# A nanobody against the ubiquinol-cytochrome c reductase iron-sulfur subunit

A cysteine set between a proline and a histidine is the landmark of this largely loop-built site on the iron-sulfur subunit of ubiquinol-cytochrome c reductase. The binder is a 118-residue nanobody. All structures and outcomes here are predictions, and none has been measured.

Target: MSEHNTHSESMAGSGSEGEPTRRDFLYLTAGMAGVVGAVSVAWPFIDQMRPDASTLALASIEVDVSALQPGMSLTVKWRGKPVFIRNRTDKEVEEAKGVPMAQLKDPQARNANVPEGAETSQATDLNRSAGKGKENWIVMIGSCTHLGCVPLGQAGEYGGWFCPCHGSVYDTAGRIRKGPAPENLHIPNYAFVTDSVIKIG

Starting binder: QVQLQESGGGLVQAGGSLRLSCAASGTTFRIDVMGWYRQAPGKEREFVATIWYDGSTYYADSVKGRFTISRDNAKNTVYLQMNSLKPEDTAVYYCAVFIFRDGQLEYWGQGTQVTVSS

A model of the two together, with the target as the first chain:
Amino acid sequence: MSEHNTHSESMAGSGSEGEPTRRDFLYLTAGMAGVVGAVSVAWPFIDQMRPDASTLALASIEVDVSALQPGMSLTVKWRGKPVFIRNRTDKEVEEAKGVPMAQLKDPQARNANVPEGAETSQATDLNRSAGKGKENWIVMIGSCTHLGCVPLGQAGEYGGWFCPCHGSVYDTAGRIRKGPAPENLHIPNYAFVTDSVIKIG
Amino acid sequence: QVQLQESGGGLVQAGGSLRLSCAASGTTFRIDVMGWYRQAPGKEREFVATIWYDGSTYYADSVKGRFTISRDNAKNTVYLQMNSLKPEDTAVYYCAVFIFRDGQLEYWGQGTQVTVSS
């Protein structure tokens, strides 16, 4: 059945088969052994991805970023969504600072750590970064604000993030500059709990 | 593990046409999005076009009306028909594919050069 799956149909909404093979994927003696072996090795990893109540997001996670040198990025999973963590180069920070606010499609910081309505609610590079002393750091939910595809880093004409699904382009501060996405990439609640560990959530 | 092989690049005069192809192999998963992207010297990589498994297409404004993306789902192959080429279309063109399976998996080709002489 598609008890497991729903995926089988296994997969997304456009199934390639009208019915699963009723061979139970195990019909041929020798072929069945090979299939069972491959499935047995892969299945624990696939099954671990099942959404259920026990996989609801942890309220917070801690991430060790001690190995991230300038120009390096890390993607972690938090509440079922990717979160981008990047130690930006000085050039990337300078490029973001050089963008006039009038050129931004979305002038709001979209930063859960910034009080609403303050000057700090504007989408300056400082308000998009981890702030003074950590301006090279940026932490964002890696979900395009158009329809939720995952943007690609270090891509697009502004050198930041680029969503391949519909061509939205974000700058080095994760601000939407071109394409259909309506908002800057959202910044979750987070803090550096040490110089090398970030708590998200 | 997914391998992408681009072909069809080359040198062409302005106003001419080229057809790029990219075949994906090494996966049994449905490829949800296939696309073309380009990078000119000294510039960042930019979006050109995507085509989704259901046939929906999206184009950068700079190529609308001149370029047509298509795919053959049985061959896991994506095509880019480029007509009315301009010198500003000169770039390395990259194929990429995306598979939506508990997140987003992405794979990139090595790129193929397209040069449009004036």

Numbering is sequential along each chain, not by an antibody scheme. Each trial mutates the incumbent, the best design so far, and is compared with it. At the outset, the binder cannot be placed reliably on the target.

## Trial 1: Tyr58→His

What's the predicted binding verdict on Tyr58→His?

Result: Indifferent, with no real change. Neither aromatic ring at this CDR2 position gives the binder a dependable pose. Tyr58 stays.

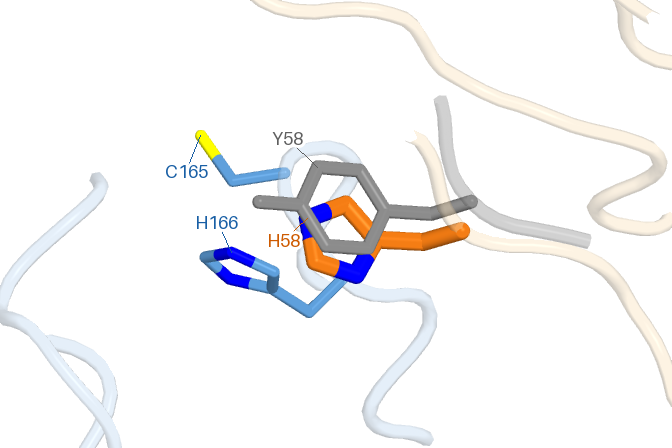
Tyr58→His with target Cys165 and His166, showing the old side chain in gray, the new in orange and target residues in blue. Only one of the repeated predictions is pictured each time, with dashes for its possible hydrogen bonds; the discussion ignores those that don't recur across predictions.

## Trial 2: Val33→Ile + Phe98→Ser + Phe100→Ser

What is the modelled binding consequence of this variant?

Result: Decline. CDR1 gains a little bulk, while CDR3 trades its phenylalanine rings for small polar groups. Losing hydrophobic surface may hurt, but neither design docks reliably, so contacts cannot explain the result. The incumbent stands.

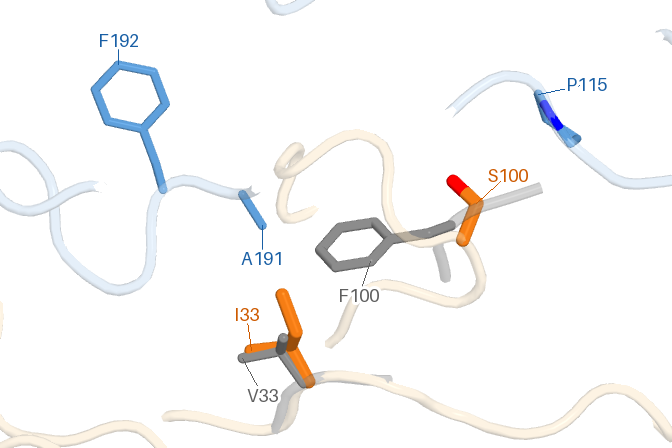
Phe100→Ser and Val33→Ile with target Pro115, Ala191 and Phe192, the old binder overlaid on the new pose.

## Trial 3: Arg30→His

Is the Arg30→His variant predicted to bind less or more avidly than the incumbent?

Result: About equally avidly. The shorter, mostly neutral histidine finds no lasting target partner from CDR1. Arg30 stays.

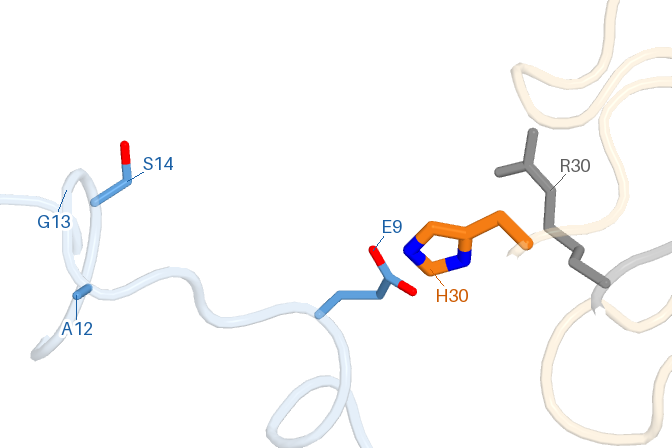
Arg30→His with target Glu9, Ala12, Gly13 and Ser14.

## Trial 4: Tyr53→Arg + Gln104→Asn + Glu106→Tyr

Is predicted binding enhanced by this variant?

Result: Yes, greatly. A defined pose appears. In CDR3, Asn104 rests against target Val150, while Tyr106 hydrogen-bonds to the Val150 backbone and lies against Leu152 and Pro164. Arg53, in CDR2, makes no persistent contact.

A ring plausibly suits this nonpolar patch better than a charged glutamate, though no mutation is isolated. All three carry forward.

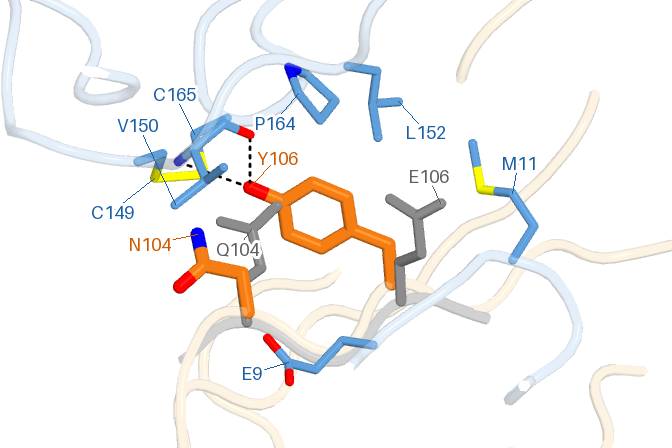
Glu106→Tyr and Gln104→Asn with target Val150, Leu152 and Pro164, the old binder overlaid on the new pose.

## Trial 5: Trp52→Arg + Phe100→Trp + Leu105→Asn

Suppose these mutations were present. Would the binder be expected to bind more poorly?

Result: Yes, much more poorly. In the incumbent, CDR2's Trp52 touches target Cys165 and His166, CDR3's Phe100 touches Cys149 and Cys165, and Leu105 has no regular partner. The variant loses its defined pose. Added charge or bulk beside the cysteines could be responsible, but the effects cannot be separated. None is kept.

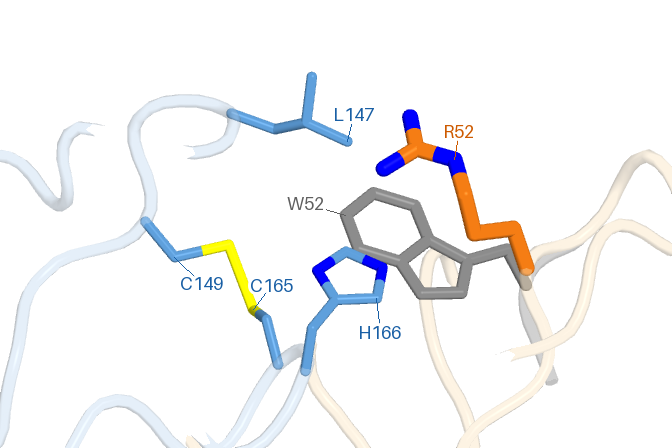
Trp52→Arg with target Leu147, Cys149, Cys165 and His166.

## Trial 6: Asn104→Gln

What's the modelled binding verdict on Asn104→Gln?

Result: Favorable, with stronger binding. Asparagine only leans on target Val150. Glutamine keeps that contact, adds Cys149, and hydrogen-bonds to the backbone of Gly148 and Val150, although binder Phe100 lets go of Cys149 and Cys165.

The extra methylene probably brings the amide within reach of the target's main chain. Gln104, the starting residue, is restored in the new incumbent.

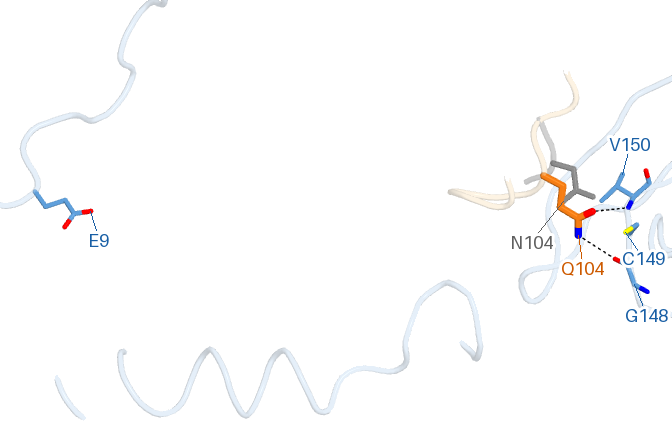
Asn104→Gln with target Gly148, Cys149 and Val150.

## Trial 7: Phe98→Tyr

What does Phe98→Tyr do to predicted binding?

Result: Decline, and a large one. Phe98 in CDR3 lies against target Pro164 and Cys165, whereas tyrosine holds only Pro164. Binder Trp108 also loses Pro164, while Phe100 regains Cys149. The added hydroxyl seems to fit badly in this snug, nonpolar spot. Phe98 stays.

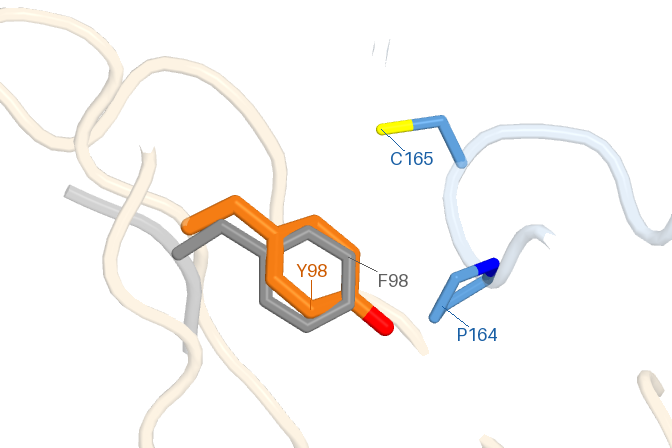
Phe98→Tyr with target Pro164 and Cys165.

## Trial 8: Val33→Leu

Would you expect the Val33→Leu variant to bind less or more avidly than the incumbent?

Result: Less avidly, by prediction. Leucine reaches target Cys165, where valine has no steady contact, and binder Trp52 and Phe100 pick up Cys149. However, Phe98 loses Cys165, and Gln104 loses both Cys149 and its hydrogen bond to Gly148. In these surroundings, the larger side chain may displace more useful contacts. Val33 stays.

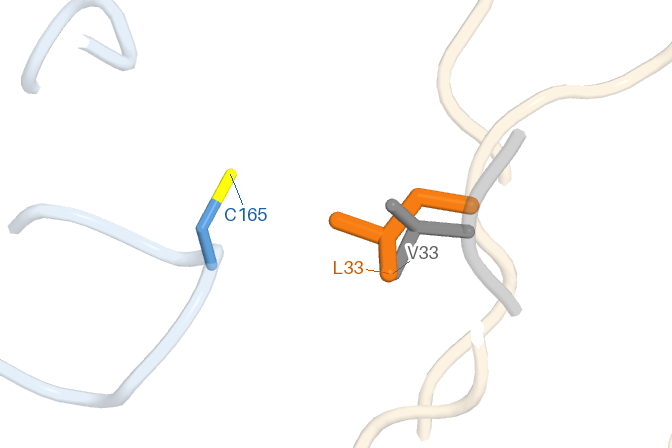
Val33→Leu with target Cys165.

## Trial 9: Trp52→His + Gln104→Leu + Tyr106→Phe

Is modelled binding enhanced by this variant?

Result: No, it is sharply diminished, and the pose becomes uncertain. Leucine and phenylalanine lack the polar groups with which Gln104 and Tyr106 engage the target backbone at Val150, and histidine shrinks the ring that meets Cys165 and His166. Removing those hydrogen bonds together is a plausible cause. The incumbent stands.

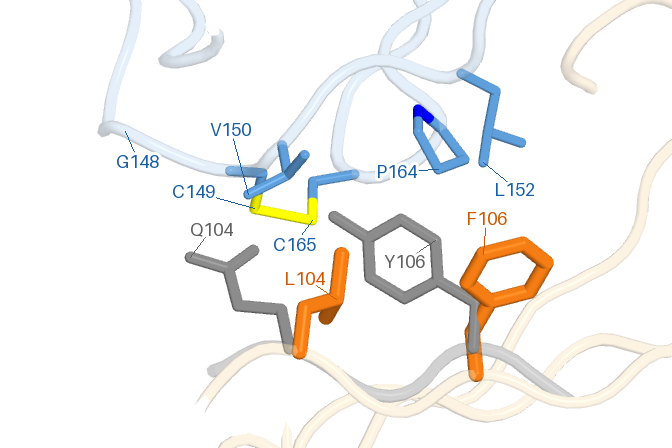
Tyr106→Phe and Gln104→Leu with target Gly148, Val150, Leu152 and Pro164, the variant overlaid on the earlier pose.

## Trial 10: Val33→Leu + Trp52→His + Tyr106→Ile

Suppose these mutations were present. Would predicted binding be poorer?

Result: No, better. Leu33 reaches target Cys165, while His52 gives up tryptophan's contacts with Cys165 and His166. Ile106 retains Leu152 but not Pro164 or the Val150 hydrogen bond. Elsewhere, binder Tyr58 gains Pro180 and Phe100 gains Cys149, while Gln104 loses Gly148 and Cys149, and Trp108 loses Pro164.

Leu33 hurts on its own, so context matters: perhaps a smaller residue at 52 leaves it room. The credit belongs to the combination, which becomes the incumbent.

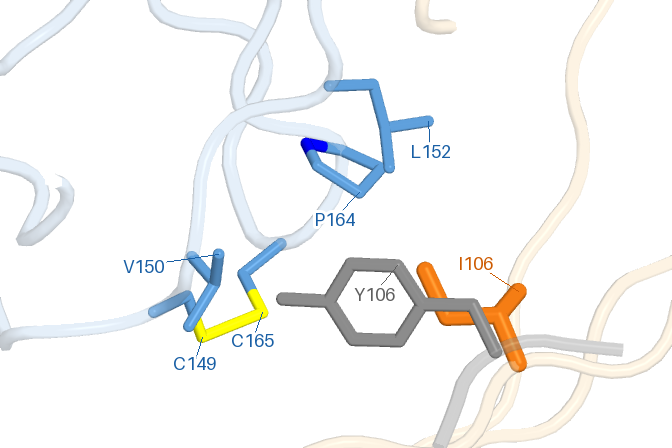
Tyr106→Ile with target Val150, Leu152 and Pro164.

## Trial 11: Thr50→Ile + Gln104→Asp + Ile106→Val

What's the computed binding verdict on this variant?

Result: Unfavorable, with far weaker binding and no trustworthy pose. In the incumbent, CDR2's Thr50 hydrogen-bonds to the backbone of target Cys165, Gln104 does so to Val150, and Ile106 touches Leu152. The mutations remove a hydroxyl, swap an amide for a shorter acid, and trim a hydrophobic side chain. Any of these could contribute, and none is kept.

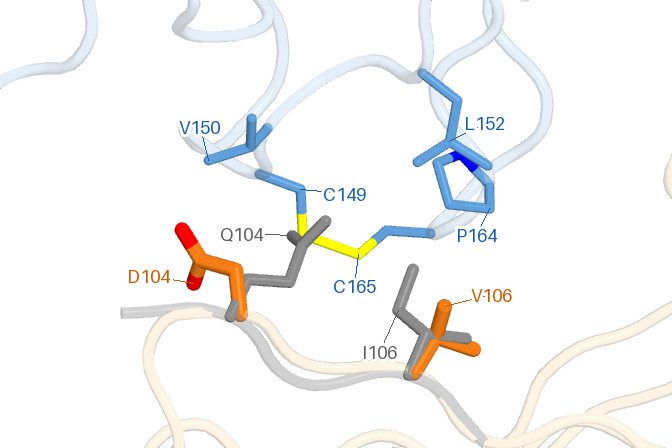
Gln104→Asp and Ile106→Val with target Val150 and Leu152, the variant overlaid on the earlier pose.

## Trial 12: Tyr58→Arg + Phe98→Pro + Ile106→Tyr

What is this variant's predicted effect on binding?

Result: Decline, a steep one. The binder no longer settles in place. It loses the Tyr58 ring from target His166 and Pro180, and the Phe98 ring from Pro164 and Cys165, while tyrosine replaces Ile106 beside Leu152. Tyr106 works in earlier incumbents, so the missing rings are the likelier culprits. The incumbent stands.

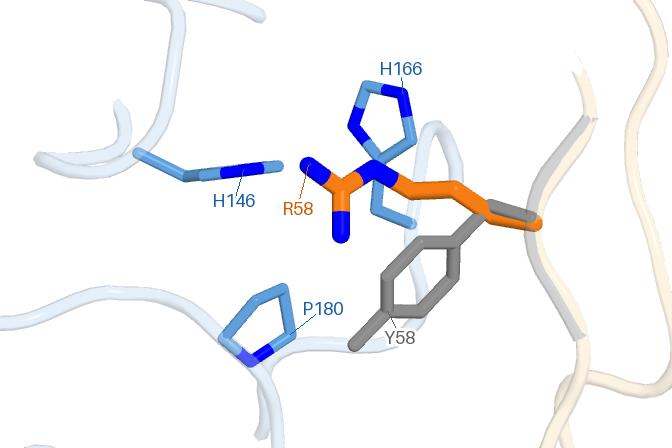
Tyr58→Arg with target His146, His166 and Pro180, the variant overlaid on the earlier pose.

## Trial 13: Thr50→Val

Is the Thr50→Val variant predicted to bind less or more avidly than the incumbent?

Result: Far less avidly. Valine has nearly threonine's shape but cannot make its hydrogen bond to the target Cys165 backbone, and it only grazes Cys165 and His166. A new hydrogen bond from binder His52 to target His166 does not compensate. The hydroxyl appears essential, which also fits the outcome with Ile50. Thr50 stays.

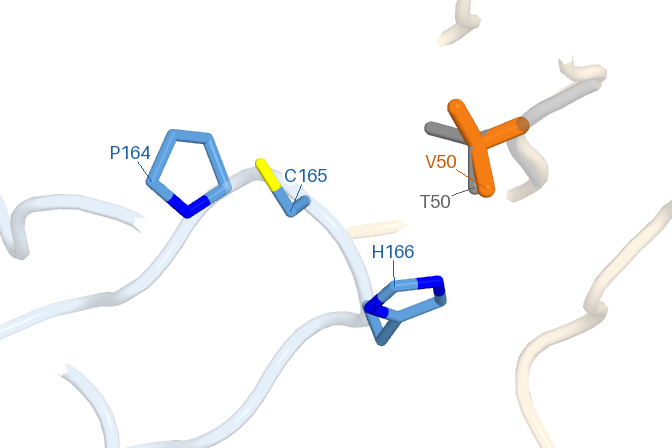
Thr50→Val with target Pro164, Cys165 and His166.

## Trial 14: Tyr58→Ile

Is predicted binding enhanced by Tyr58→Ile?

Result: No, it is greatly diminished. Isoleucine keeps target His166 but loses Pro180, and the pose shifts, with binder Phe100 gaining Cys165. A broad, flat ring probably bridges histidine and proline as a branched chain cannot. The neutral His58 trial lacks a defined pose, so it says little about this contact. Tyr58 stays.

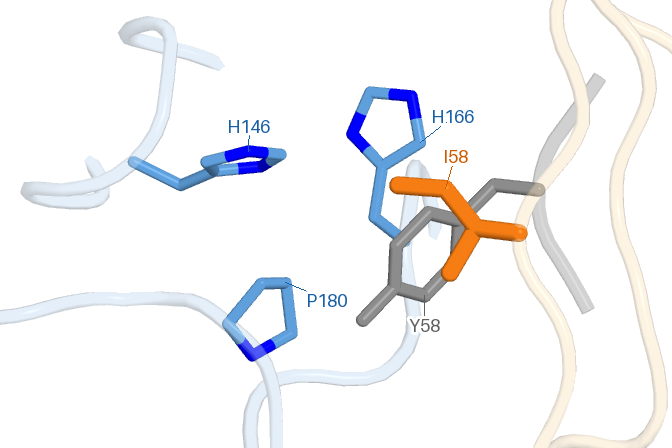
Tyr58→Ile with target His146, His166 and Pro180.

## Trial 15: Tyr58→Asn + Phe98→Leu + Gln104→Phe

Suppose these mutations were present. Would the modelled binder be a poorer one?

Result: Yes, far poorer, with no reliable docking. It gives up the rings facing target Pro180 and Pro164, along with the amide bonded to Val150. Single mutations show that each position is sensitive, but their shares here are unknown. None is kept.

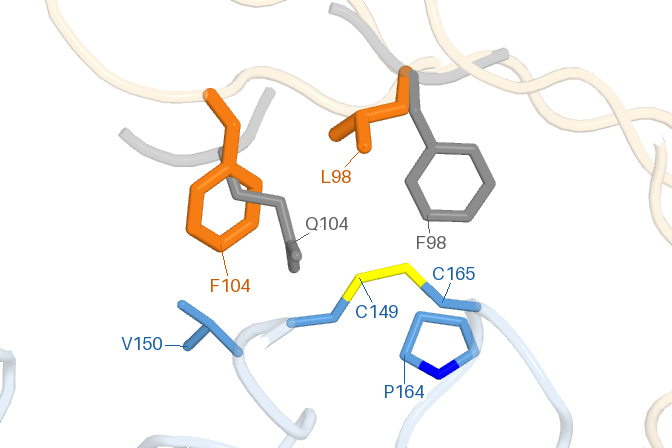
Gln104→Phe and Phe98→Leu with target Val150, Pro164 and Cys165, the variant overlaid on the earlier pose.

## The resulting design

The best design comes from trial 10 and carries Val33→Leu + Trp52→His + Tyr53→Arg + Glu106→Ile. Its interface is confidently modelled, and it is predicted to bind far better than the start.

Final binder: QVQLQESGGGLVQAGGSLRLSCAASGTTFRIDLMGWYRQAPGKEREFVATIHRDGSTYYADSVKGRFTISRDNAKNTVYLQMNSLKPEDTAVYYCAVFIFRDGQLIYWGQGTQVTVSS

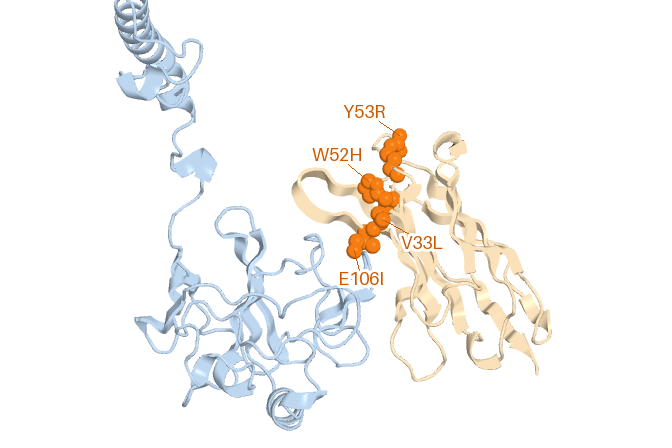
The whole final complex, with the target in pale blue, the binder in pale orange and side chains that differ from the start as orange spheres.

## What this target wants

The predictions favor nonpolar packing around the target's cysteines and prolines, secured by hydrogen bonds to its backbone. On the binder, that means threonine's hydroxyl at 50 for Cys165 and glutamine's long amide at 104 for Val150. Aromatic rings suit position 98, with phenylalanine against Pro164 and Cys165, and position 58, with tyrosine across His166 and Pro180. Phe100 covers Cys149, and a sizeable hydrophobic residue at 106 meets Leu152. Leu33 against Cys165 is favored only alongside His52 and Ile106.

The binder's framework also contributes, though no trial tests it. Tyr37 touches target Phe162 and Pro164 and hydrogen-bonds to the Pro164 backbone. Phe47 meets Phe162, His166 and Gly167, and Glu44 lies against Gly156 and Glu157.

The predictions argue against removing the hydroxyl at 50, adding one at 98, shortening or removing the amide at 104, and replacing the ring at 58 with a non-aromatic side chain.